# Design review: a minibinder for holo-[acyl-carrier-protein] synthase

The target is holo-[acyl-carrier-protein] synthase from Bacillota.

Target sequence: MLLVGVDITEISRIERAATRTPRFLKRVYTESELSYCYSKKNPYPSLAARWAAKEAFHKLHPRLSSQVRFTEVEVGVGPGGKPELNLYGGAREKAWEVELREIDVSLSHTRENAIAVVVARIG

Starting binder: MDKEIVEKAIEELRKIFGLFPDEDKINVYSKKYGAKEVTAKEALKIAEDTILRMLERDEEEKKKN

Structure prediction before any mutation:
């Protein structure tokens, strides 16, 4: 069975949250994600893209959105800037329950928006 | 049912990327192409390909089983 989630997020929304509330960053992003994003000259497009990916993940299936923290859905970066999704804790447990076989992600950003597509095979 | 899920997602992507002029530069990050700056039209195709490649893999796995 195929599942798809899509999300678009305004980069300025994420920038305002990050600059006004330092705890926002640690509640939403893993240390690996923060390290990657803040290595960039402008971290906010990458932060917004990761927010969109986490939102898109939560849209895949009702069982995958319940009691899953944003830090449990991590965007990793492989060679050549290739994104991957890493699942931990409750997200990993829910993935096991739905028999997640494969998951992939595509990230995009413009000057103003970040977009993510998450696609999964389950069962 | 997978076809309906894919069609709905592609329709949503087309609405999203339709907000941008076709020639706008978009940074894209995907498994197939890595990190790349492309046009908005190309970014849409890469996003669609991410879905369609997964559908193709699911169909291939059904043939093995």
């Amino acid at each position: 069975m195929l599942l798809v989630g899509v999300d678009i997020t305004e980069i300025s929304r994420i920038e305002r949250a990050a600059t006004r509330t330092p705890r926002f960053l640690k509640r939403v992003y893993t240390e690996s994600e923060l390290s990657y994003c803040y290595s960039k000259k402008n971290p906010y497009p990458s932060l917004a893209a990761r927010w969109a990916a986490k939102e898109a993940f939560h849209k895949l299936h009702p069982r995958l959105s319940s009691q899953v923290r944003f830090t449990e859905v991590e965007v990793g970066v492989g060679p050549g800037g290739k994104p991957e999704l890493n699942l931990y804790g409750g997200a990993r447990e829910k993935a096991w329950e739905v028999e997640l076989r494969e998951i992939d992600v595509s990230l995009s950003h413009t000057r103003e928006n970040a977009i993510a597509v998450v696609v999964a095979r389950i069962g | 049912m997978d076809k309906e899920i894919v069609e709905k997602a592609i329709e949503e992507l087309r609405k999203i990327f339709g907000l941008f002029p076709d020639e706008d530069k978009i940074n894209v990050y995907s498994k197939k192409y890595g990190a790349k700056e492309v046009t908005a039209k190309e970014a849409l195709k890469i996003a669609e390909d991410t879905i369609l490649r997964m559908l193709e893999r699911d169909e291939e796995e059904k043939k093995k089983n």

All structures and binding changes here are computational predictions, not measurements.

## Trial 1: Y29W

Binder Y29, in strand 1, rests against target P83, L107 and H109, hydrogen bonding to H109 and pairing backbones with L107. Probably, Y29W leaves the binder holding the target far less tightly.

Tryptophan keeps the backbone pairing and reaches target V77, G81 and K82, but loses H109. The added contacts apparently cannot replace tyrosine's fit against that histidine.

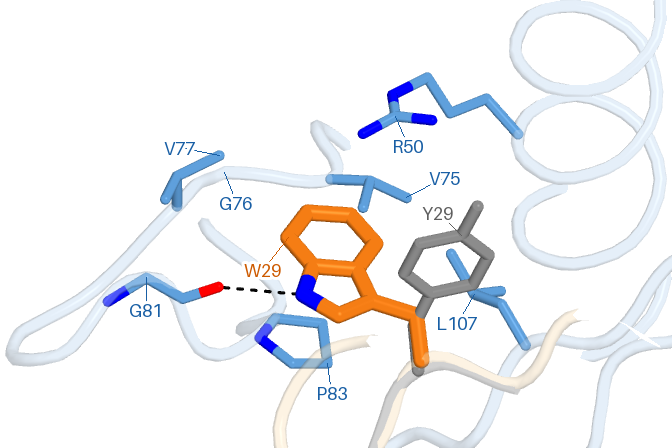
Y29W near target G81, P83 and L107, with the old side chain gray, the new one orange and target residues blue. Each close-up shows one of several predicted models, with close polar atoms joined by dashes; only those that persist from model to model count as bonds in the text.

## Trial 2: R57K

Binder R57, in helix 2, forms a salt bridge with target E102. With R57K, the binder likely ranks above the running best, and the mutation is carried forward.

Lysine keeps the bridge and also touches target R121, which loses its salt bridge to binder D58. A slimmer cation may fit better beside that arginine.

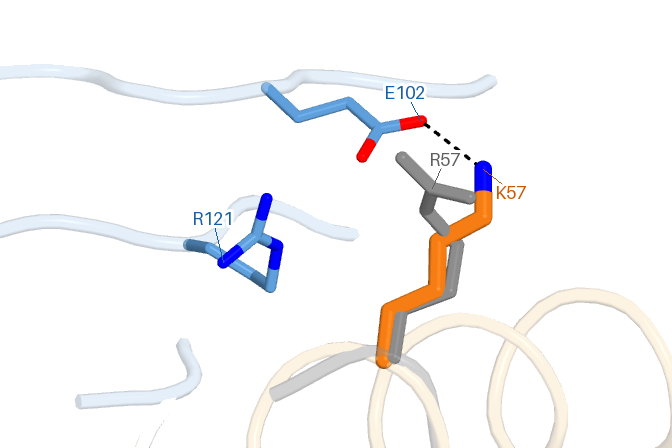
R57K with target E102 and R121.

## Trial 3: D2S and N27I

Binder D2, in helix 1, touches target M1 and L2 and hydrogen bonds to the latter's backbone. Binder N27, in strand 1, pairs backbones with target H109. Given D2S and N27I, the binder is expected to bind less strongly.

Both hydrogen bonds survive, but serine gives up the packing at position 2, and binder D58 leaves target R121. These losses may explain the decline, though neither mutation is isolated here.

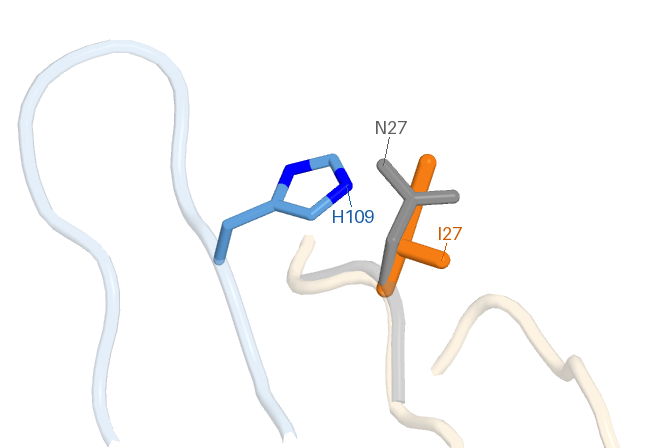
N27I with target H109.

## Trial 4: L55E and E61K

In helix 2, binder L55 touches target L2, and binder E61 forms salt bridges with target R101 and R121. Together, L55E and E61K probably loosen binding greatly.

Binder K61 has no lasting contact, and E55 puts a charge against the target's leucine. Either mismatch could be costly, and a restored bridge from binder D58 to target R121 does not compensate.

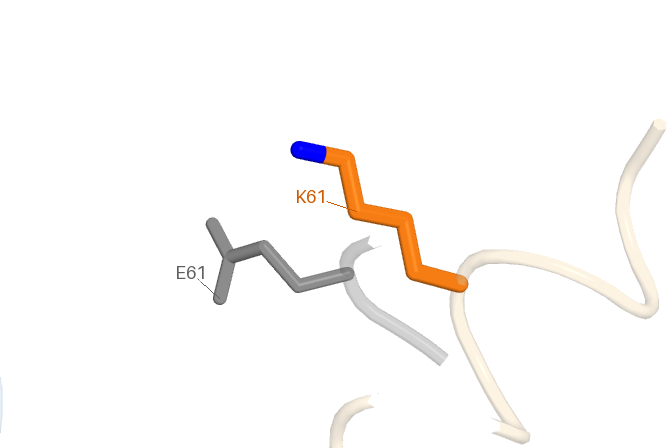
E61K, with the old binder laid onto the new pose and no target residue near enough to draw.

## Trial 5: D2F

D2F puts an aromatic ring where the binder's aspartate holds target M1 and L2. The variant likely ranks far below the running best.

Phenylalanine makes no steady contact, suggesting that the target's N-terminus suits a small side chain able to hydrogen bond.

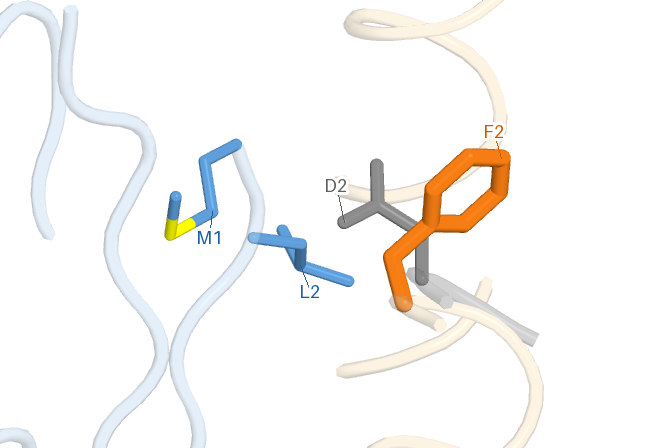
D2F with target M1 and L2.

## Trial 6: I16F and S30W

Binder I16, in helix 1, sits against target I8 and I115, while binder S30, in strand 1, grazes target K82, P83, V105 and S106. With I16F and S30W, binding is predicted to be much weaker.

The binder cannot be placed reliably, so its new contacts are unknown. Either larger side chain might crowd the interface.

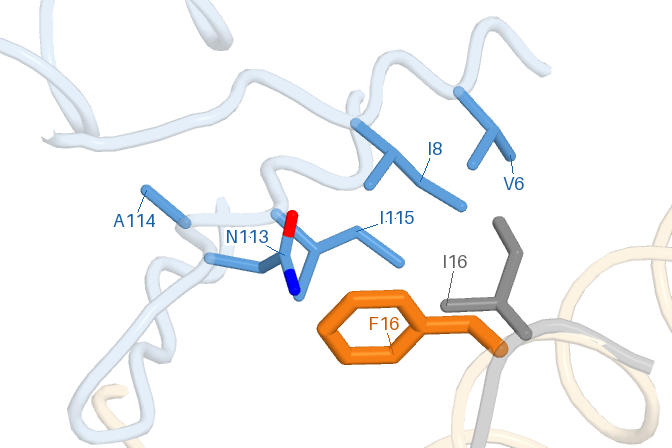
I16F near target V6, I8 and I115.

## Trial 7: D2L

D2L replaces the binder aspartate beside target M1 and L2 with a nonpolar residue of similar shape. This probably leaves the binder attached far less tightly.

The new leucine touches target L2 but loses M1 and the hydrogen bond, and binder R53 loses a salt bridge to target D104. Of the residues tried here, only aspartate both packs and hydrogen bonds, which may be its advantage.

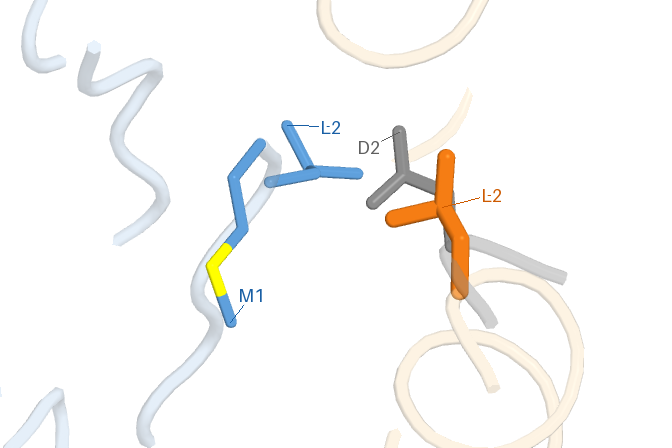
D2L with target M1 and L2.

## Trial 8: F17H and I26Q

Binder F17, in helix 1, covers target I115, and binder I26, in strand 1, meets target T110. With F17H and I26Q, the design likely falls far below the running best.

Glutamine keeps T110 and adds a hydrogen bond to target S108. However, histidine only brushes target I115, and binder F20 shifts from there to target N113. Reduced hydrophobic cover plausibly outweighs the new bond.

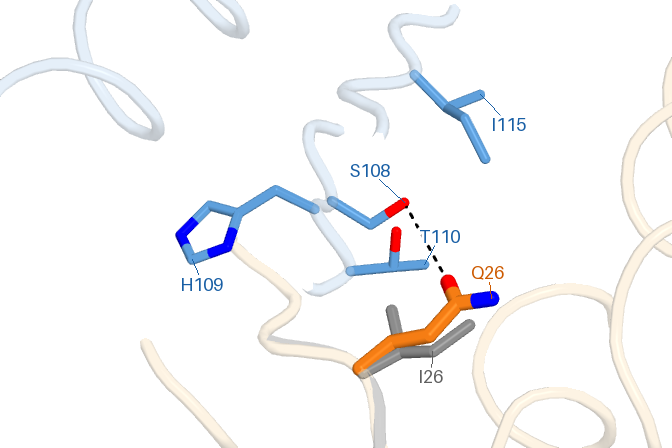
I26Q with target S108, H109, T110 and I115.

## Trial 9: N27Q and T50A

Binder N27 pairs with target H109, and binder T50, in helix 2, lies against target D104 and S106. If the binder takes N27Q and T50A, it is expected to bind much less strongly.

No dependable arrangement emerges to explain this. Alanine may remove useful packing, but glutamine could also contribute.

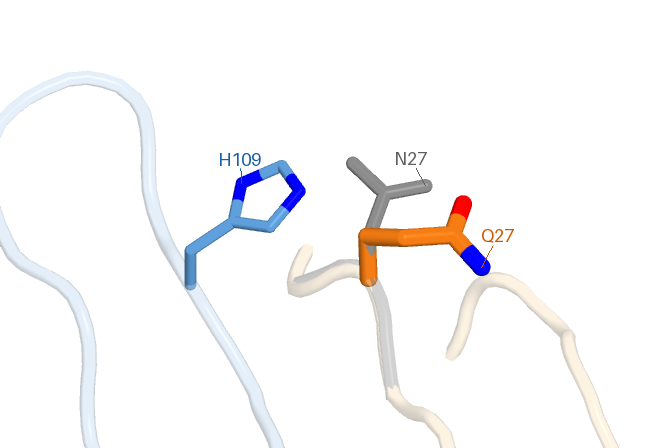
N27Q with target H109.

## Trial 10: S30Y

Binder S30 makes only glancing contact with target K82, P83, V105 and S106. Probably, S30Y weakens binding severely.

As in the trial containing S30W, the binder's placement becomes uncertain. Here one mutation suffices, suggesting that serine's light contacts conceal a space too tight for a ring.

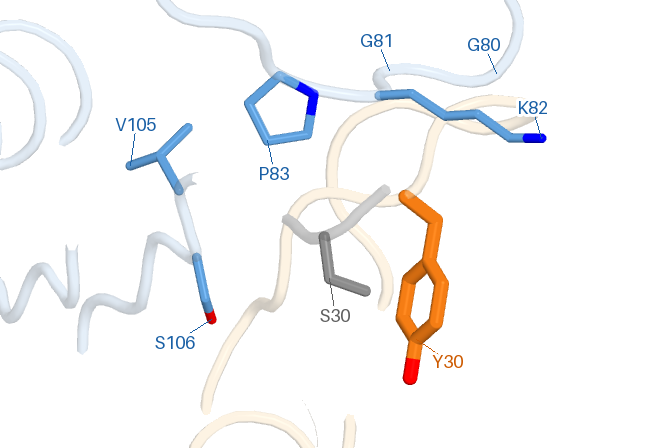
S30Y laid onto the earlier design's pose, near target K82, P83, V105 and S106.

## Trial 11: A40L and I51L

In helix 2, binder A40 has no persistent target contact, while I51 rests on target V4 and V117. With A40L and I51L, the binder likely ranks far beneath the running best.

The modelled complex is too uncertain to show why. Leucine might fit the two valines poorly, or added bulk at position 40 might disturb the binder's fold.

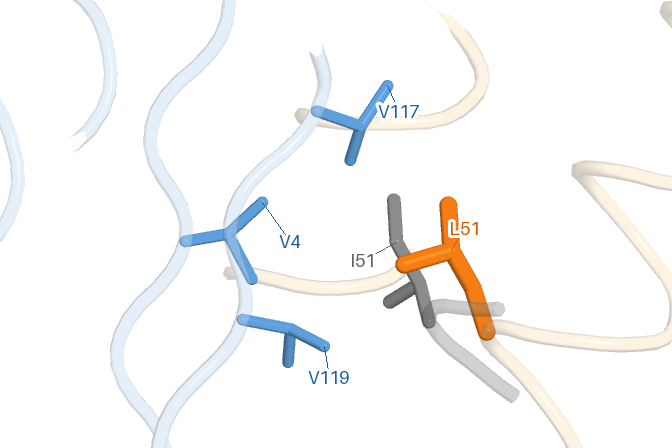
I51L laid onto the earlier design's pose, with target V4, V117 and V119.

## Trial 12: I16H and A35L

Binder I16 contacts target I8 and I115, and binder A35, in strand 2, shares a backbone hydrogen bond with target G80. Carrying I16H and A35L, the binder is predicted to bind far more weakly.

Again, no trustworthy binding geometry results. Histidine may be too polar for the isoleucine patch, or leucine too bulky beside the glycine loop.

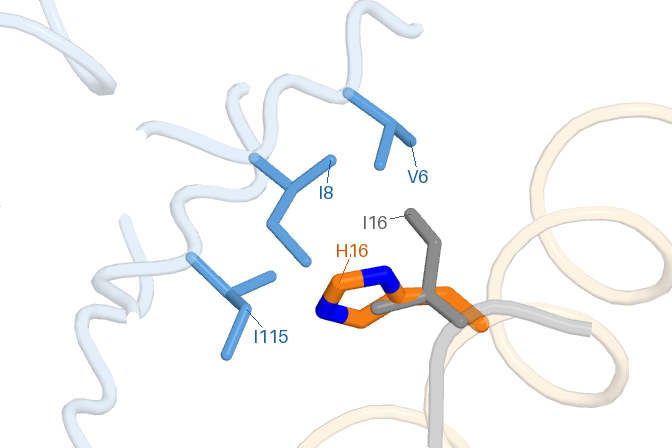
I16H laid onto the earlier design's pose, with target V6, I8 and I115.

## Trial 13: K25P and A47M

Binder K25, in a loop, has no stable target contact, and A47, in helix 2, just reaches target S106 and V117. K25P with A47M probably tightens binding, and both join R57K in the running best.

Methionine spreads across target S106, L107, S108, I115, A116 and V117. New hydrogen bonds link the binder's N27 backbone to target S108 and binder T50 to target S106. The flexible side chain appears to fill a gap over the sheet, but proline may also help by stiffening the loop, so the credit cannot be divided.

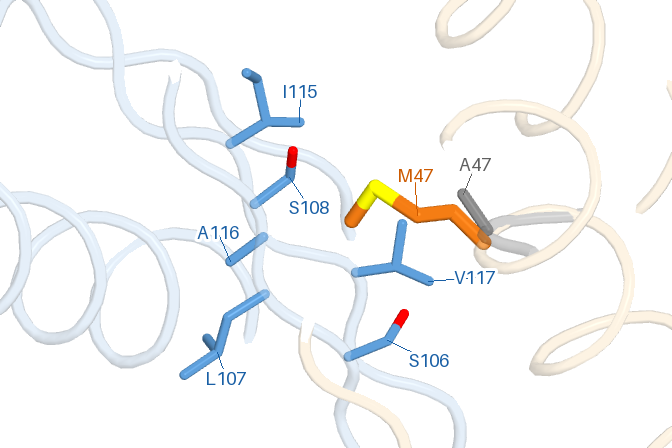
A47M with target S106, L107, S108, I115, A116 and V117.

## Trial 14: N27I

Binder N27 now hydrogen bonds through its backbone to target S108 and H109. With N27I alone, the binder likely ranks alongside the running best, which stays unchanged.

Isoleucine retains the pairing and packing with H109, although binder positions 27 and 47 both lose target S108. Backbone pairing may explain the tolerance. This points toward D2S as the liability in trial 3, albeit in a different background.

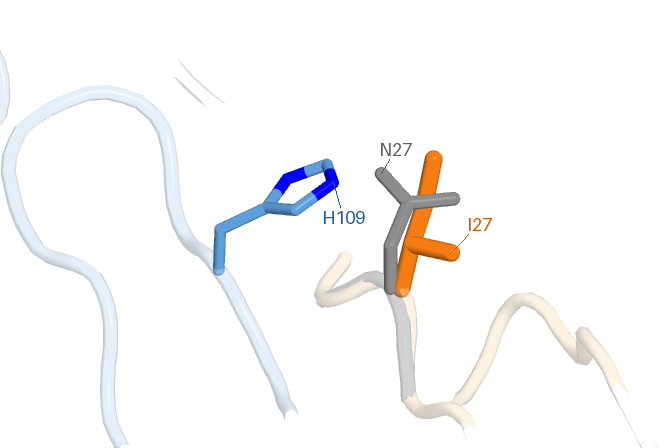
N27I with target H109.

## Trial 15: I5V

Binder I5, in helix 1, leans on target V4. After I5V, the binder is expected to bind about as strongly, and the mutation is not kept.

Valine preserves the contact, so isoleucine's extra carbon seems dispensable.

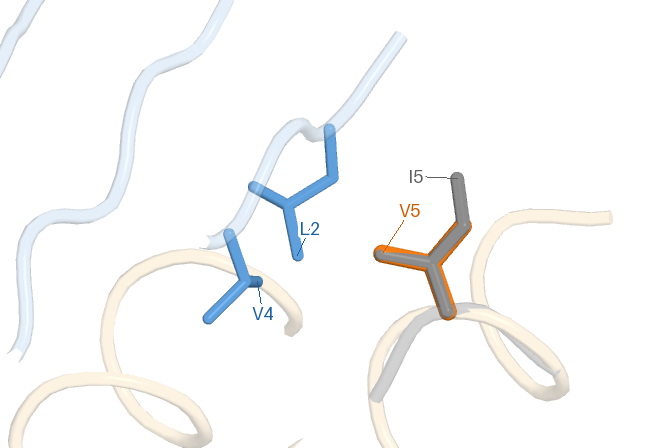
I5V with target L2 and V4.

## Trial 16: I5S

I5S puts a small polar residue at the same binder contact with target V4. Probably, binding stays about as tight, and I5 is retained.

Serine hardly reaches the valine, which suggests that this contact contributes little.

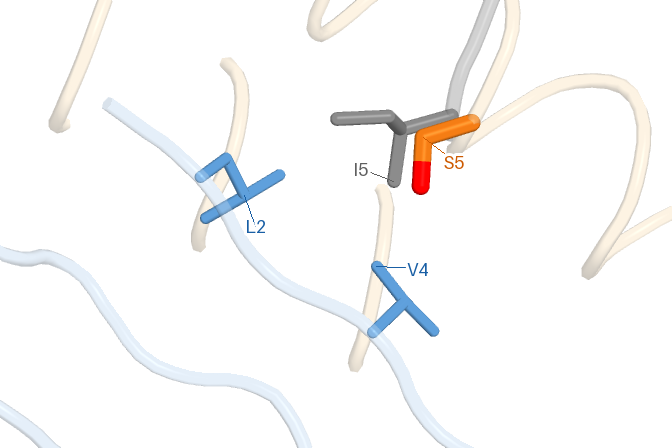
I5S with target L2 and V4.

## What the target wants

The best design combines K25P, A47M and R57K. Its interface is confidently modelled, and it is predicted to bind far better than the starting binder.

Final binder: MDKEIVEKAIEELRKIFGLFPDEDPINVYSKKYGAKEVTAKEALKIMEDTILRMLEKDEEEKKKN

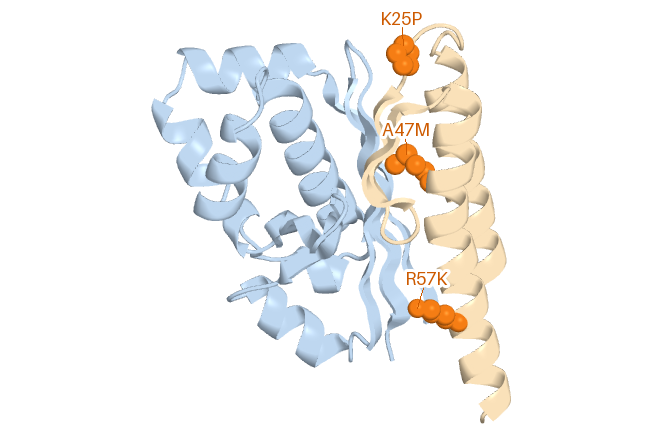
The final complex, with the target pale blue, the binder pale orange and the side chains from K25P, A47M and R57K as orange spheres.

The predictions favor hydrophobic cover over the target's sheet around V4, V6, I8, I115, V117 and V119, supplied by binder L13, I16, F17, F20, I51 and M54. Methionine at binder position 47, tested only with proline at 25, extends that cover. Along the sheet's edge, they favor backbone pairing with target L107 and H109, with tyrosine at binder position 29 and a small residue at 30.

At the margins, the preferred binder has aspartate at 2 for the target's N-terminus and lysine at 57 for target E102. It also keeps L55 against target L2 and E61 facing target R101 and R121, although these were only changed together. Binder position 5 tolerates valine or serine, and 27 tolerates isoleucine.

The predictions argue against aromatic bulk at binder position 30, tryptophan at 29 and nonpolar replacements at 2. Less directly, the paired mutations warn against polar residues over the hydrophobic patches and positive charge at binder position 61.